Client: My target is a YhgA-like transposase from Eubacteriales, possibly just one domain of it, and my binder is a nanobody.

Target sequence: MLLTEYNEAETMELFKAEYLAEGMEKGMEKGMEKGMEKRLVEQICKKLAKKKSVAAIADELEESEARIELICKIAENYAPNYDVDAILQELSKEA

Starting nanobody: QVQLVESGGGLVQPGRSLRLSCAASGYTSIILYMAWYRQAPGKQRELVASILSNGNADYADSVKGRFTISRDNGKNTVYLQMNSLKPEDTAVYYCNVGANEYWGQGTQVTVSS

This is the structural model for those sequences.
Amino acid sequence: MLLTEYNEAETMELFKAEYLAEGMEKGMEKGMEKGMEKRLVEQICKKLAKKKSVAAIADELEESEARIELICKIAENYAPNYDVDAILQELSKEA
Amino acid sequence: QVQLVESGGGLVQPGRSLRLSCAASGYTSIILYMAWYRQAPGKQRELVASILSNGNADYADSVKGRFTISRDNGKNTVYLQMNSLKPEDTAVYYCNVGANEYWGQGTQVTVSS
Repeated sequence: MLLTEYNEAETMELFKAEYLAEGMEKGMEKGMEKGMEKRLVEQICKKLAKKKSVAAIADELEESEARIELICKIAENYAPNYDVDAILQELSKEA
Repeated sequence: QVQLVESGGGLVQPGRSLRLSCAASGYTSIILYMAWYRQAPGKQRELVASILSNGNADYADSVKGRFTISRDNGKNTVYLQMNSLKPEDTAVYYCNVGANEYWGQGTQVTVSS
């Protein structure tokens, strides 16, 4: 095994790579959370188009009735075309 | 347990009015969709009118301009104001909540001279 000198430039590159990898992982997690929320709203809108109740939607999607009710109250204003992105934007204001 | 109680049916002459009511109980969350259906003897059950919790309403073409659906969210009650009644409106009227999840027992409306 060769003994190598400590290299500050190489060590800084390793820290930068680790910092960037951490930032990418957090960005991926946030993107996955937004994608999952969008998919949830899409499913809710499909079930609203079928005139299902809050209780039925919550049971089928395995979500709380409180969360489903909140989303449904907003989504109703976009019937029958249900603009999912507009619904999502309105939900972020209610947070 | 969810219960739907209809009232307001009866026998009336053509051109008269009736007002139907349906009170829903046993719900723990907002009722999003409420509707009136009707079924005449020998015919399939058909949608008459529907209303969302925000008040947005839809009507069958055969009743537009004569019937008005409304709701009181505080009482979980839906109404059907039926004006200018015709013999062809004779049917059992049913209250519906959710995609066929709950039905009332029906109230008879008969329009006859």

Where does it sit?

Consultant: On a patch of helices and loops that includes the target's Lys51, Ser53, Val54, Glu69, Cys72, Lys73, Glu76 and Asn77. All three binding loops, CDR1 to CDR3, take part. Numbering is sequential along each chain, not by an antibody scheme, and mutations always refer to the nanobody. Structures and binding effects alike are computed from modelled interfaces, not measured.

Client: Is this binder improved by Ile30Gly/Ser53Thr?

Consultant: It appears not; predicted binding worsens. Originally, Ile30 in CDR1 rests against the target's Glu69 and Lys73, while the nanobody's Ser53 in CDR2 hydrogen-bonds to target Glu76. Glycine removes one side chain and threonine adds a branch to the other, but the mutant has no reliable pose to show which matters.

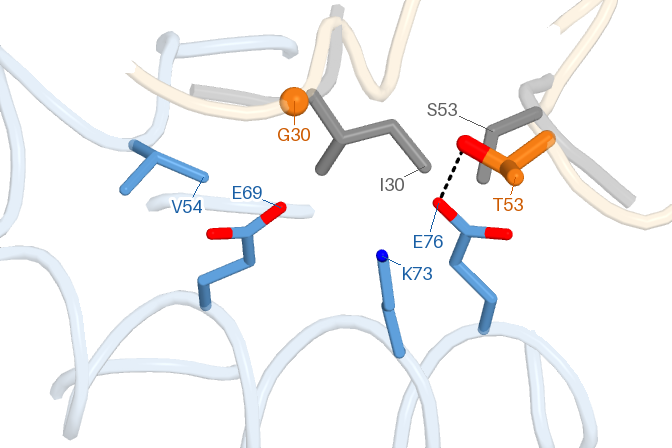
Ile30Gly/Ser53Thr near target Val54, Glu69, Lys73 and Glu76, with old side chains gray, new ones orange and target residues blue. Throughout, dashed lines are the polar contacts of just the one model drawn; a bond that most other predictions lack is treated as absent in the text.

Client: Would you keep Ile30Gly/Asn100Asp or drop it?

Consultant: Either way; predicted binding hardly shifts, so the start remains the current lead. Gly30 loses the packing but keeps its backbone hydrogen bond to target Glu69. In CDR3, Asp100 gains a hydrogen bond to target Ser53 while the nanobody's Glu101 loses its own, so one acid may be replacing another.

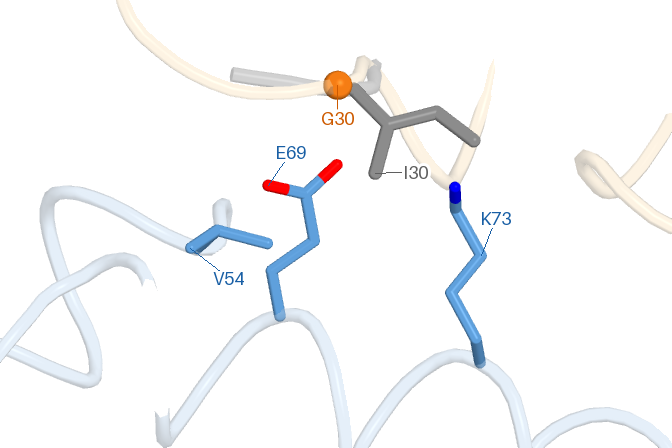
Ile30Gly beside target Val54, Glu69 and Lys73.

Client: Where does Ser29Gly/Tyr33His land relative to the current lead?

Consultant: Above it in the predictions, so both CDR1 mutations carry forward. His33 lies against target Lys51 as tyrosine did, and adds a hydrogen bond to the backbone of target Leu48. Gly29 gives up serine's contact with target Val54. Elsewhere, the nanobody's Leu52 and Asn54 settle against target Glu76, and Ile30 loses its backbone bond to target Glu69. The smaller ring may allow a closer fit, though neither mutation is tested alone.

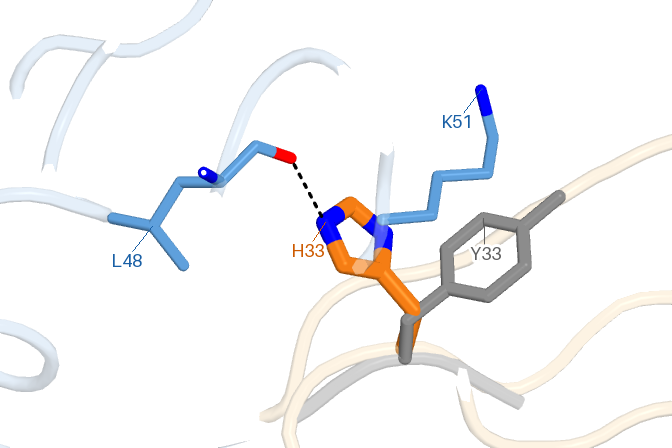
Tyr33His beside target Leu48 and Lys51.

Client: Is His33Arg/Gly98Ser going to bind the target worse?

Consultant: Yes, far worse by prediction, with no trustworthy pose. Arginine would put a positive charge where His33 meets target Lys51, and serine adds a side chain where CDR3's Gly98 grazes target Lys51 and Ser53. Repulsion and crowding are both plausible.

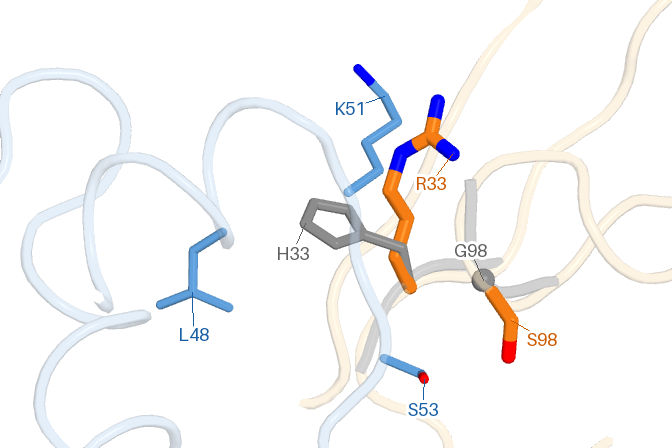
His33Arg/Gly98Ser laid onto the earlier design's pose, with target Leu48, Lys51 and Ser53.

Client: Does Leu32Val/Glu101Tyr improve the binder?

Consultant: It appears not; predicted binding falls sharply, and the placement becomes uncertain. In the current lead, CDR1's Leu32 nestles against target Val54 and Cys72, and Glu101 hydrogen-bonds to target Ser53. Valine may be too short for the first job, and tyrosine poorly shaped for the second.

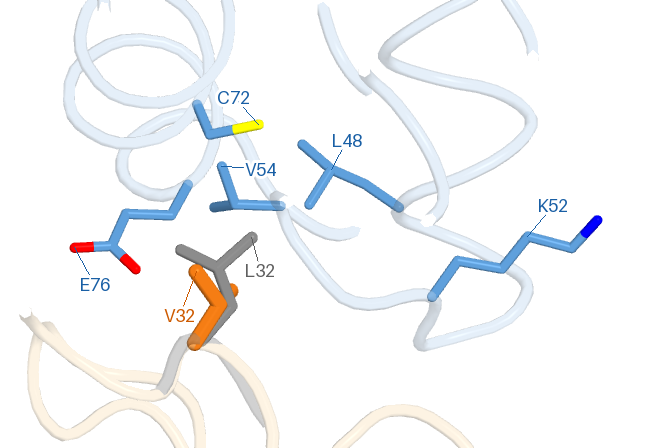
Leu32Val laid onto the earlier design's pose, with target Leu48, Lys52, Val54, Cys72 and Glu76.

Client: Would you keep Ser50Gln or drop it?

Consultant: Drop it; predicted binding suffers badly. Ser50 in CDR2 sits against target Lys51, and this mutation alone leaves the nanobody without a dependable pose. I infer there is little room for a longer side chain, even a polar one.

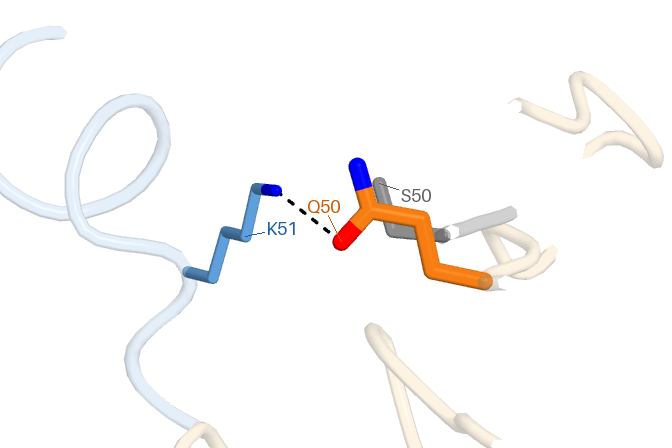
Ser50Gln beside target Lys51.

Client: Where does Ser53His/Asn100Asp land?

Consultant: Far above the current lead in predicted binding, so both mutations stay. The contacts don't explain it. The nanobody's His53 keeps the backbone hydrogen bond to target Glu76 but loses the one serine's side chain made, and position 100 has no consistent contact before or after. Histidine may suit its acidic neighbour, but I can't separate its effect from the aspartate's.

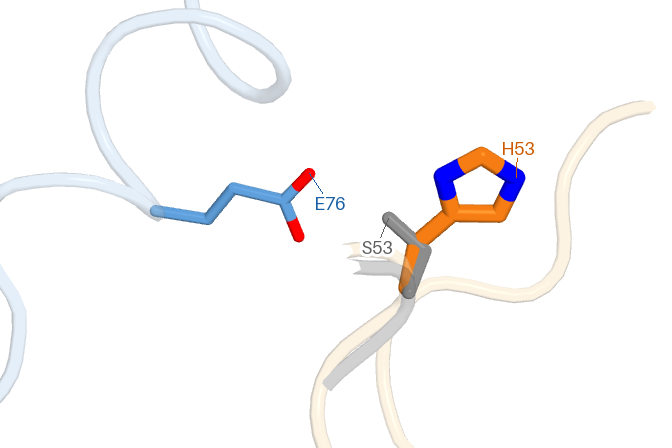
Ser53His beside target Glu76.

Client: Will Gly98Glu/Ala99Tyr bind worse?

Consultant: Yes, much worse in the predictions. Glu98 now presses on target Ser53 and Tyr99 on target Lys51, but the backbone-to-backbone hydrogen bond between Ala99 and that lysine is gone. The nanobody also loses His33's packing on Lys51 and Glu101's bond to target Ser53. The added bulk probably displaces CDR3.

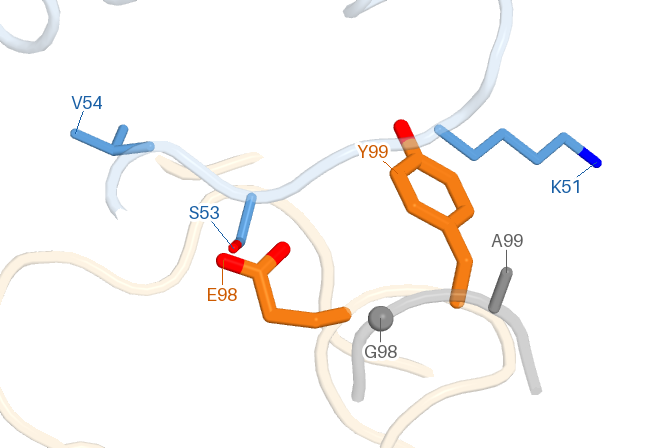
Gly98Glu/Ala99Tyr with target Lys51, Ser53 and Val54, the old binder laid onto the new pose.

Client: Is the binder improved by Ser50Lys/Leu52Asp?

Consultant: It appears not; predicted binding is far weaker, and no convincing pose emerges. Ser50 touches target Lys51 and Leu52 touches target Glu76, so each CDR2 mutation would set like charges together. Lysine's length may also be a problem, as glutamine's seems to be.

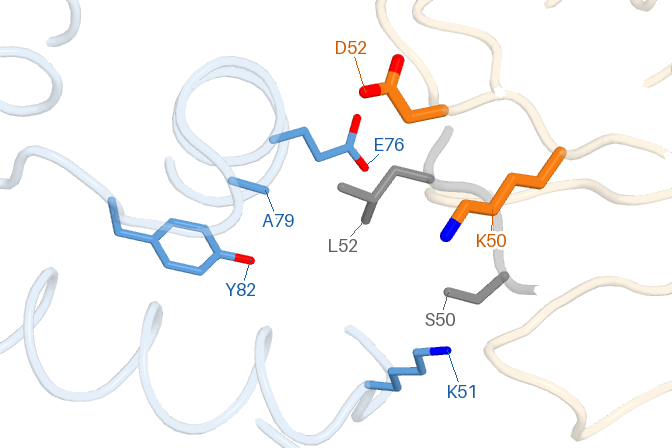
Ser50Lys/Leu52Asp near target Lys51, Glu76, Ala79 and Tyr82.

Client: Keep or drop Leu32Met?

Consultant: Keep it; predicted binding improves, and this becomes the current lead. Leucine touched target Val54 and Cys72. Methionine keeps Cys72, leaves Val54 and reaches target Leu48 and Glu76, while the nanobody's Ala99 gains packing on target Lys51. This mutation earns the credit alone, probably because a flexible, unbranched hydrophobic chain fits better between the target's helices.

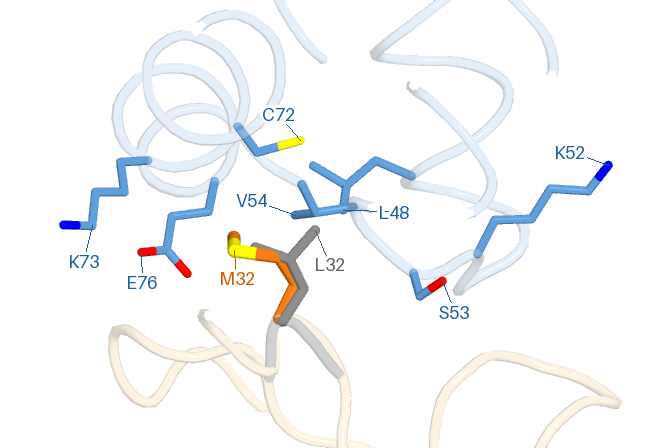
Leu32Met among target Leu48, Lys52, Ser53, Val54, Cys72, Lys73 and Glu76.

Client: How does Ser50Thr/Asn54Arg compare with the current lead?

Consultant: It is predicted to land far below. Thr50 still touches target Lys51. In CDR2, Arg54 retains asparagine's hydrogen bonds to target Glu76, but merely rests against target Asn77 instead of bonding to it. The nanobody's His53 gains a bond to Glu76, while His33 loses its bond to target Leu48. The lost bonds may outweigh any attraction between arginine and glutamate.

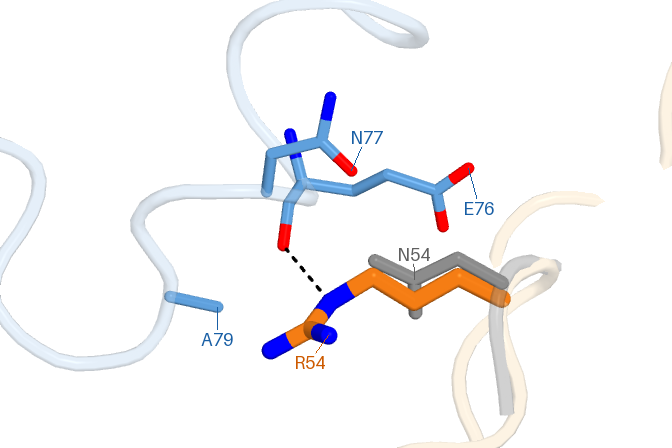
Asn54Arg beside target Glu76, Asn77 and Ala79.

Client: Is Ser50Val/Asn54Phe going to bind worse?

Consultant: Yes, the prediction is far worse, and the pose is unresolved. Phenylalanine's side chain cannot hydrogen-bond as Asn54's does around target Glu76 and Asn77. Valine adds a nonpolar branch in the apparently tight space beside target Lys51. Either could be responsible.

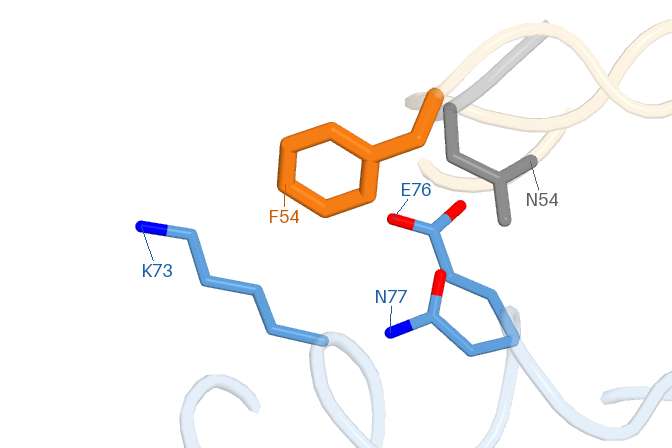
Asn54Phe laid onto the earlier design's pose, with target Lys73, Glu76 and Asn77.

Client: Does Ile30Phe/Asn56Asp help?

Consultant: It appears not; predicted binding drops steeply. Phe30 keeps isoleucine's contacts with target Glu69 and Lys73 and adds target Val54. In CDR2, Asn56 brushes target Glu76 and Ala79, whereas Asp56 brushes only the glutamate. The contacts don't account for so large a loss, though repulsion between the acids or an awkward ring might.

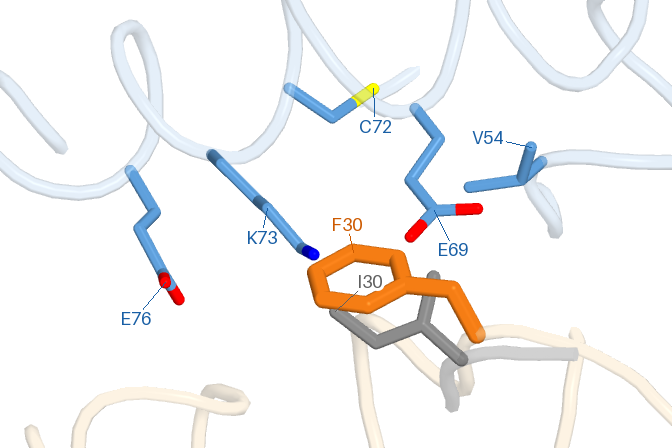
Ile30Phe among target Val54, Glu69, Cys72, Lys73 and Glu76.

Client: Would you keep Tyr27Asp/Asn56Ile?

Consultant: Either way; predicted binding is about unchanged, so the current lead stands. CDR1's Tyr27 only skims target Ser53, and aspartate makes no lasting contact. Ile56 lightly touches target Glu76, Asn77 and Ala79, and the nanobody's Ala99 loses its packing on target Lys51. Both mutated positions seem peripheral.

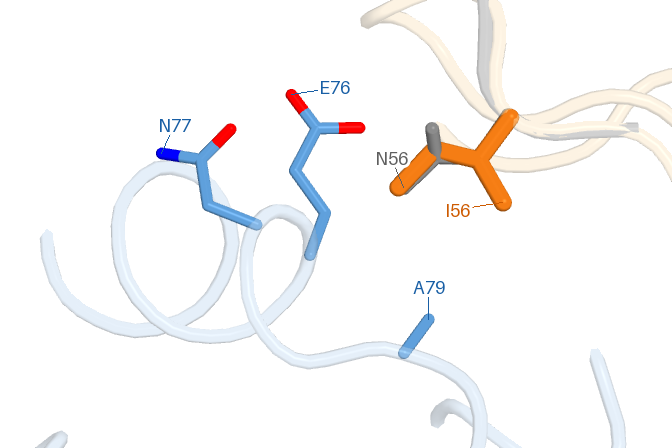
Asn56Ile near target Glu76, Asn77 and Ala79.

Client: Where does Ile30Val/Leu52Ile land?

Consultant: Below the current lead in predicted binding. Val30 still meets target Glu69 but no longer reaches target Lys73. Ile52 keeps target Glu76 and adds target Leu48, and the nanobody's His53 gains packing and a hydrogen bond with Glu76. Glycine at position 30 was tolerated in one earlier pairing, so I hesitate to blame the shorter side chain; the contacts leave this unexplained.

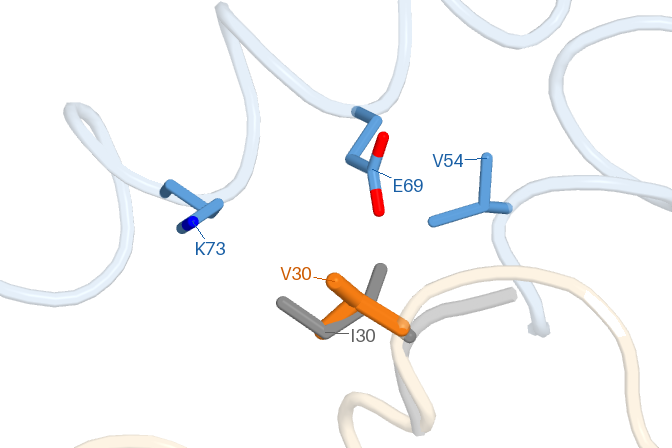
Ile30Val beside target Val54, Glu69 and Lys73.

Client: Will Leu52Pro/Gly98Leu bind worse?

Consultant: Yes, far worse as modelled, with no settled pose. Proline could distort CDR2 where Leu52 leans on target Glu76. Leucine adds bulk where Gly98 passes close to target Lys51 and Ser53, and may crowd them.

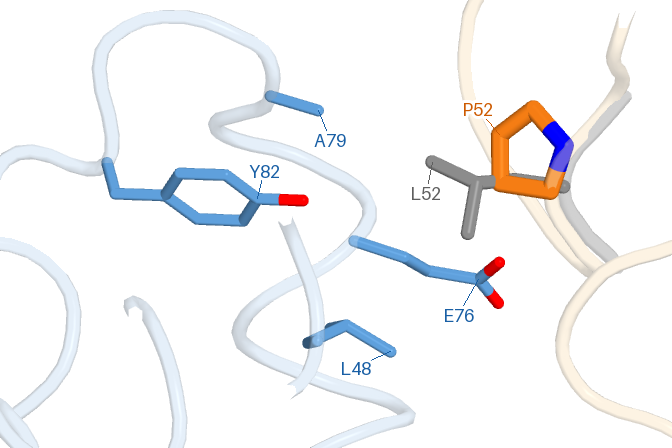
Leu52Pro laid onto the earlier design's pose, with target Leu48, Glu76, Ala79 and Tyr82.

Client: Is the binder improved by His33Gln/Ser50His?

Consultant: It appears not; predicted binding worsens greatly. Both new residues still touch target Lys51, but Gln33 lacks histidine's bond to the backbone of target Leu48, and the nanobody's Met32 loses that leucine too. His53 gains a bond to target Glu76, apparently without compensating. A ring at position 50 may push this part of the interface apart.

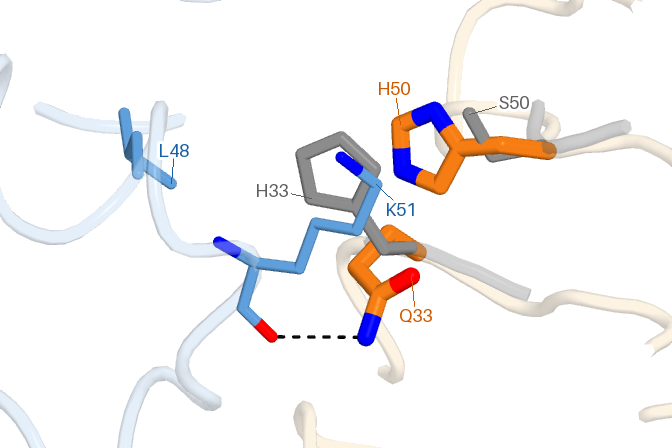
His33Gln/Ser50His beside target Leu48 and Lys51.

Client: Keep or drop Asn54Gly/Ala99Tyr?

Consultant: Drop it; predicted binding suffers severely, and the pose is unreliable. Glycine removes the side chain with which Asn54 engages target Glu76 and Asn77. Tyrosine may again disrupt Ala99's backbone pairing with target Lys51, so both sides of the interface could be weakened.

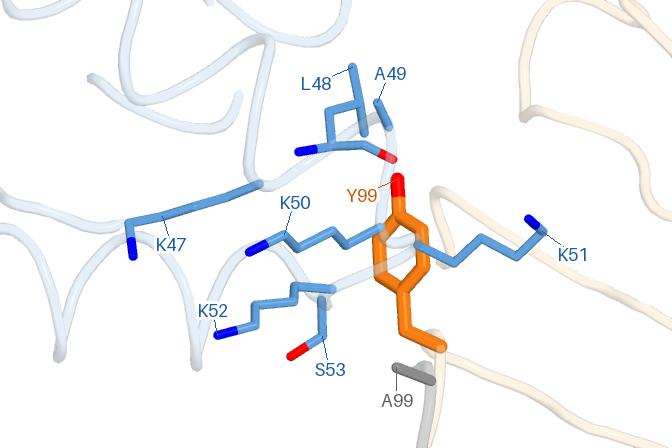
Ala99Tyr laid onto the earlier design's pose, with target residues Lys47 through Ser53.

Client: Which design is best overall?

Consultant: The one carrying Ser29Gly/Leu32Met/Tyr33His/Ser53His/Asn100Asp. It is predicted to bind far better than the start, with a confidently modelled interface.

Final nanobody: QVQLVESGGGLVQPGRSLRLSCAASGYTGIIMHMAWYRQAPGKQRELVASILHNGNADYADSVKGRFTISRDNGKNTVYLQMNSLKPEDTAVYYCNVGADEYWGQGTQVTVSS

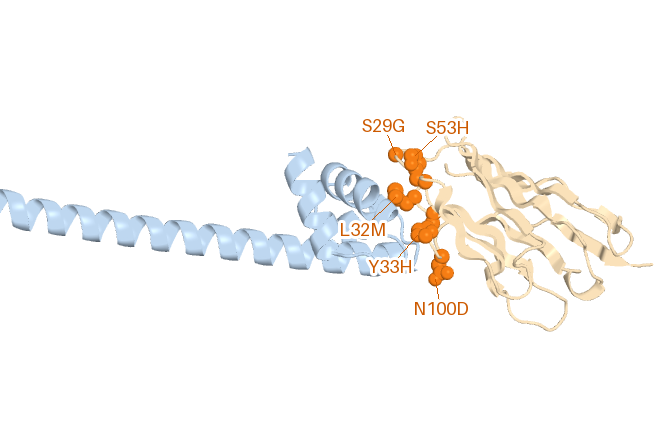
The whole final complex, with the target pale blue, the nanobody pale orange and side chains that differ from the start as orange spheres.

Client: So what does this target want from a binder?

Consultant: The predictions favor a close fit around two target residues, Lys51 and Glu76. At Lys51, they favor a small Ser50 and an Ala99 that pairs backbone to backbone, with Gly98 beside it and framework Leu47 adding packing. His33 touches the same lysine and bonds to the backbone of target Leu48, while Glu101 bonds to target Ser53 nearby.

At Glu76, they favor Leu52 for packing, His53, which arrived together with Asp100, and the small amide of Asn54, which also bonds to target Asn77. Between these regions, the flexible, hydrophobic Met32 spans target Leu48, Cys72 and Glu76, and it is the only gain traced to a single mutation. Ile30 covers target Glu69 and Lys73, though it seems less essential.

Avoid enlarging positions 50, 98 and 99, replacing Asn54, or putting like charges beside target Lys51 or Glu76. The evidence is firmest at position 50, since the other warnings rest on paired mutations. Extra contacts alone are a poor guide: here the predictions tend to favor side chains that fit while preserving the hydrogen bonds to the target's backbone.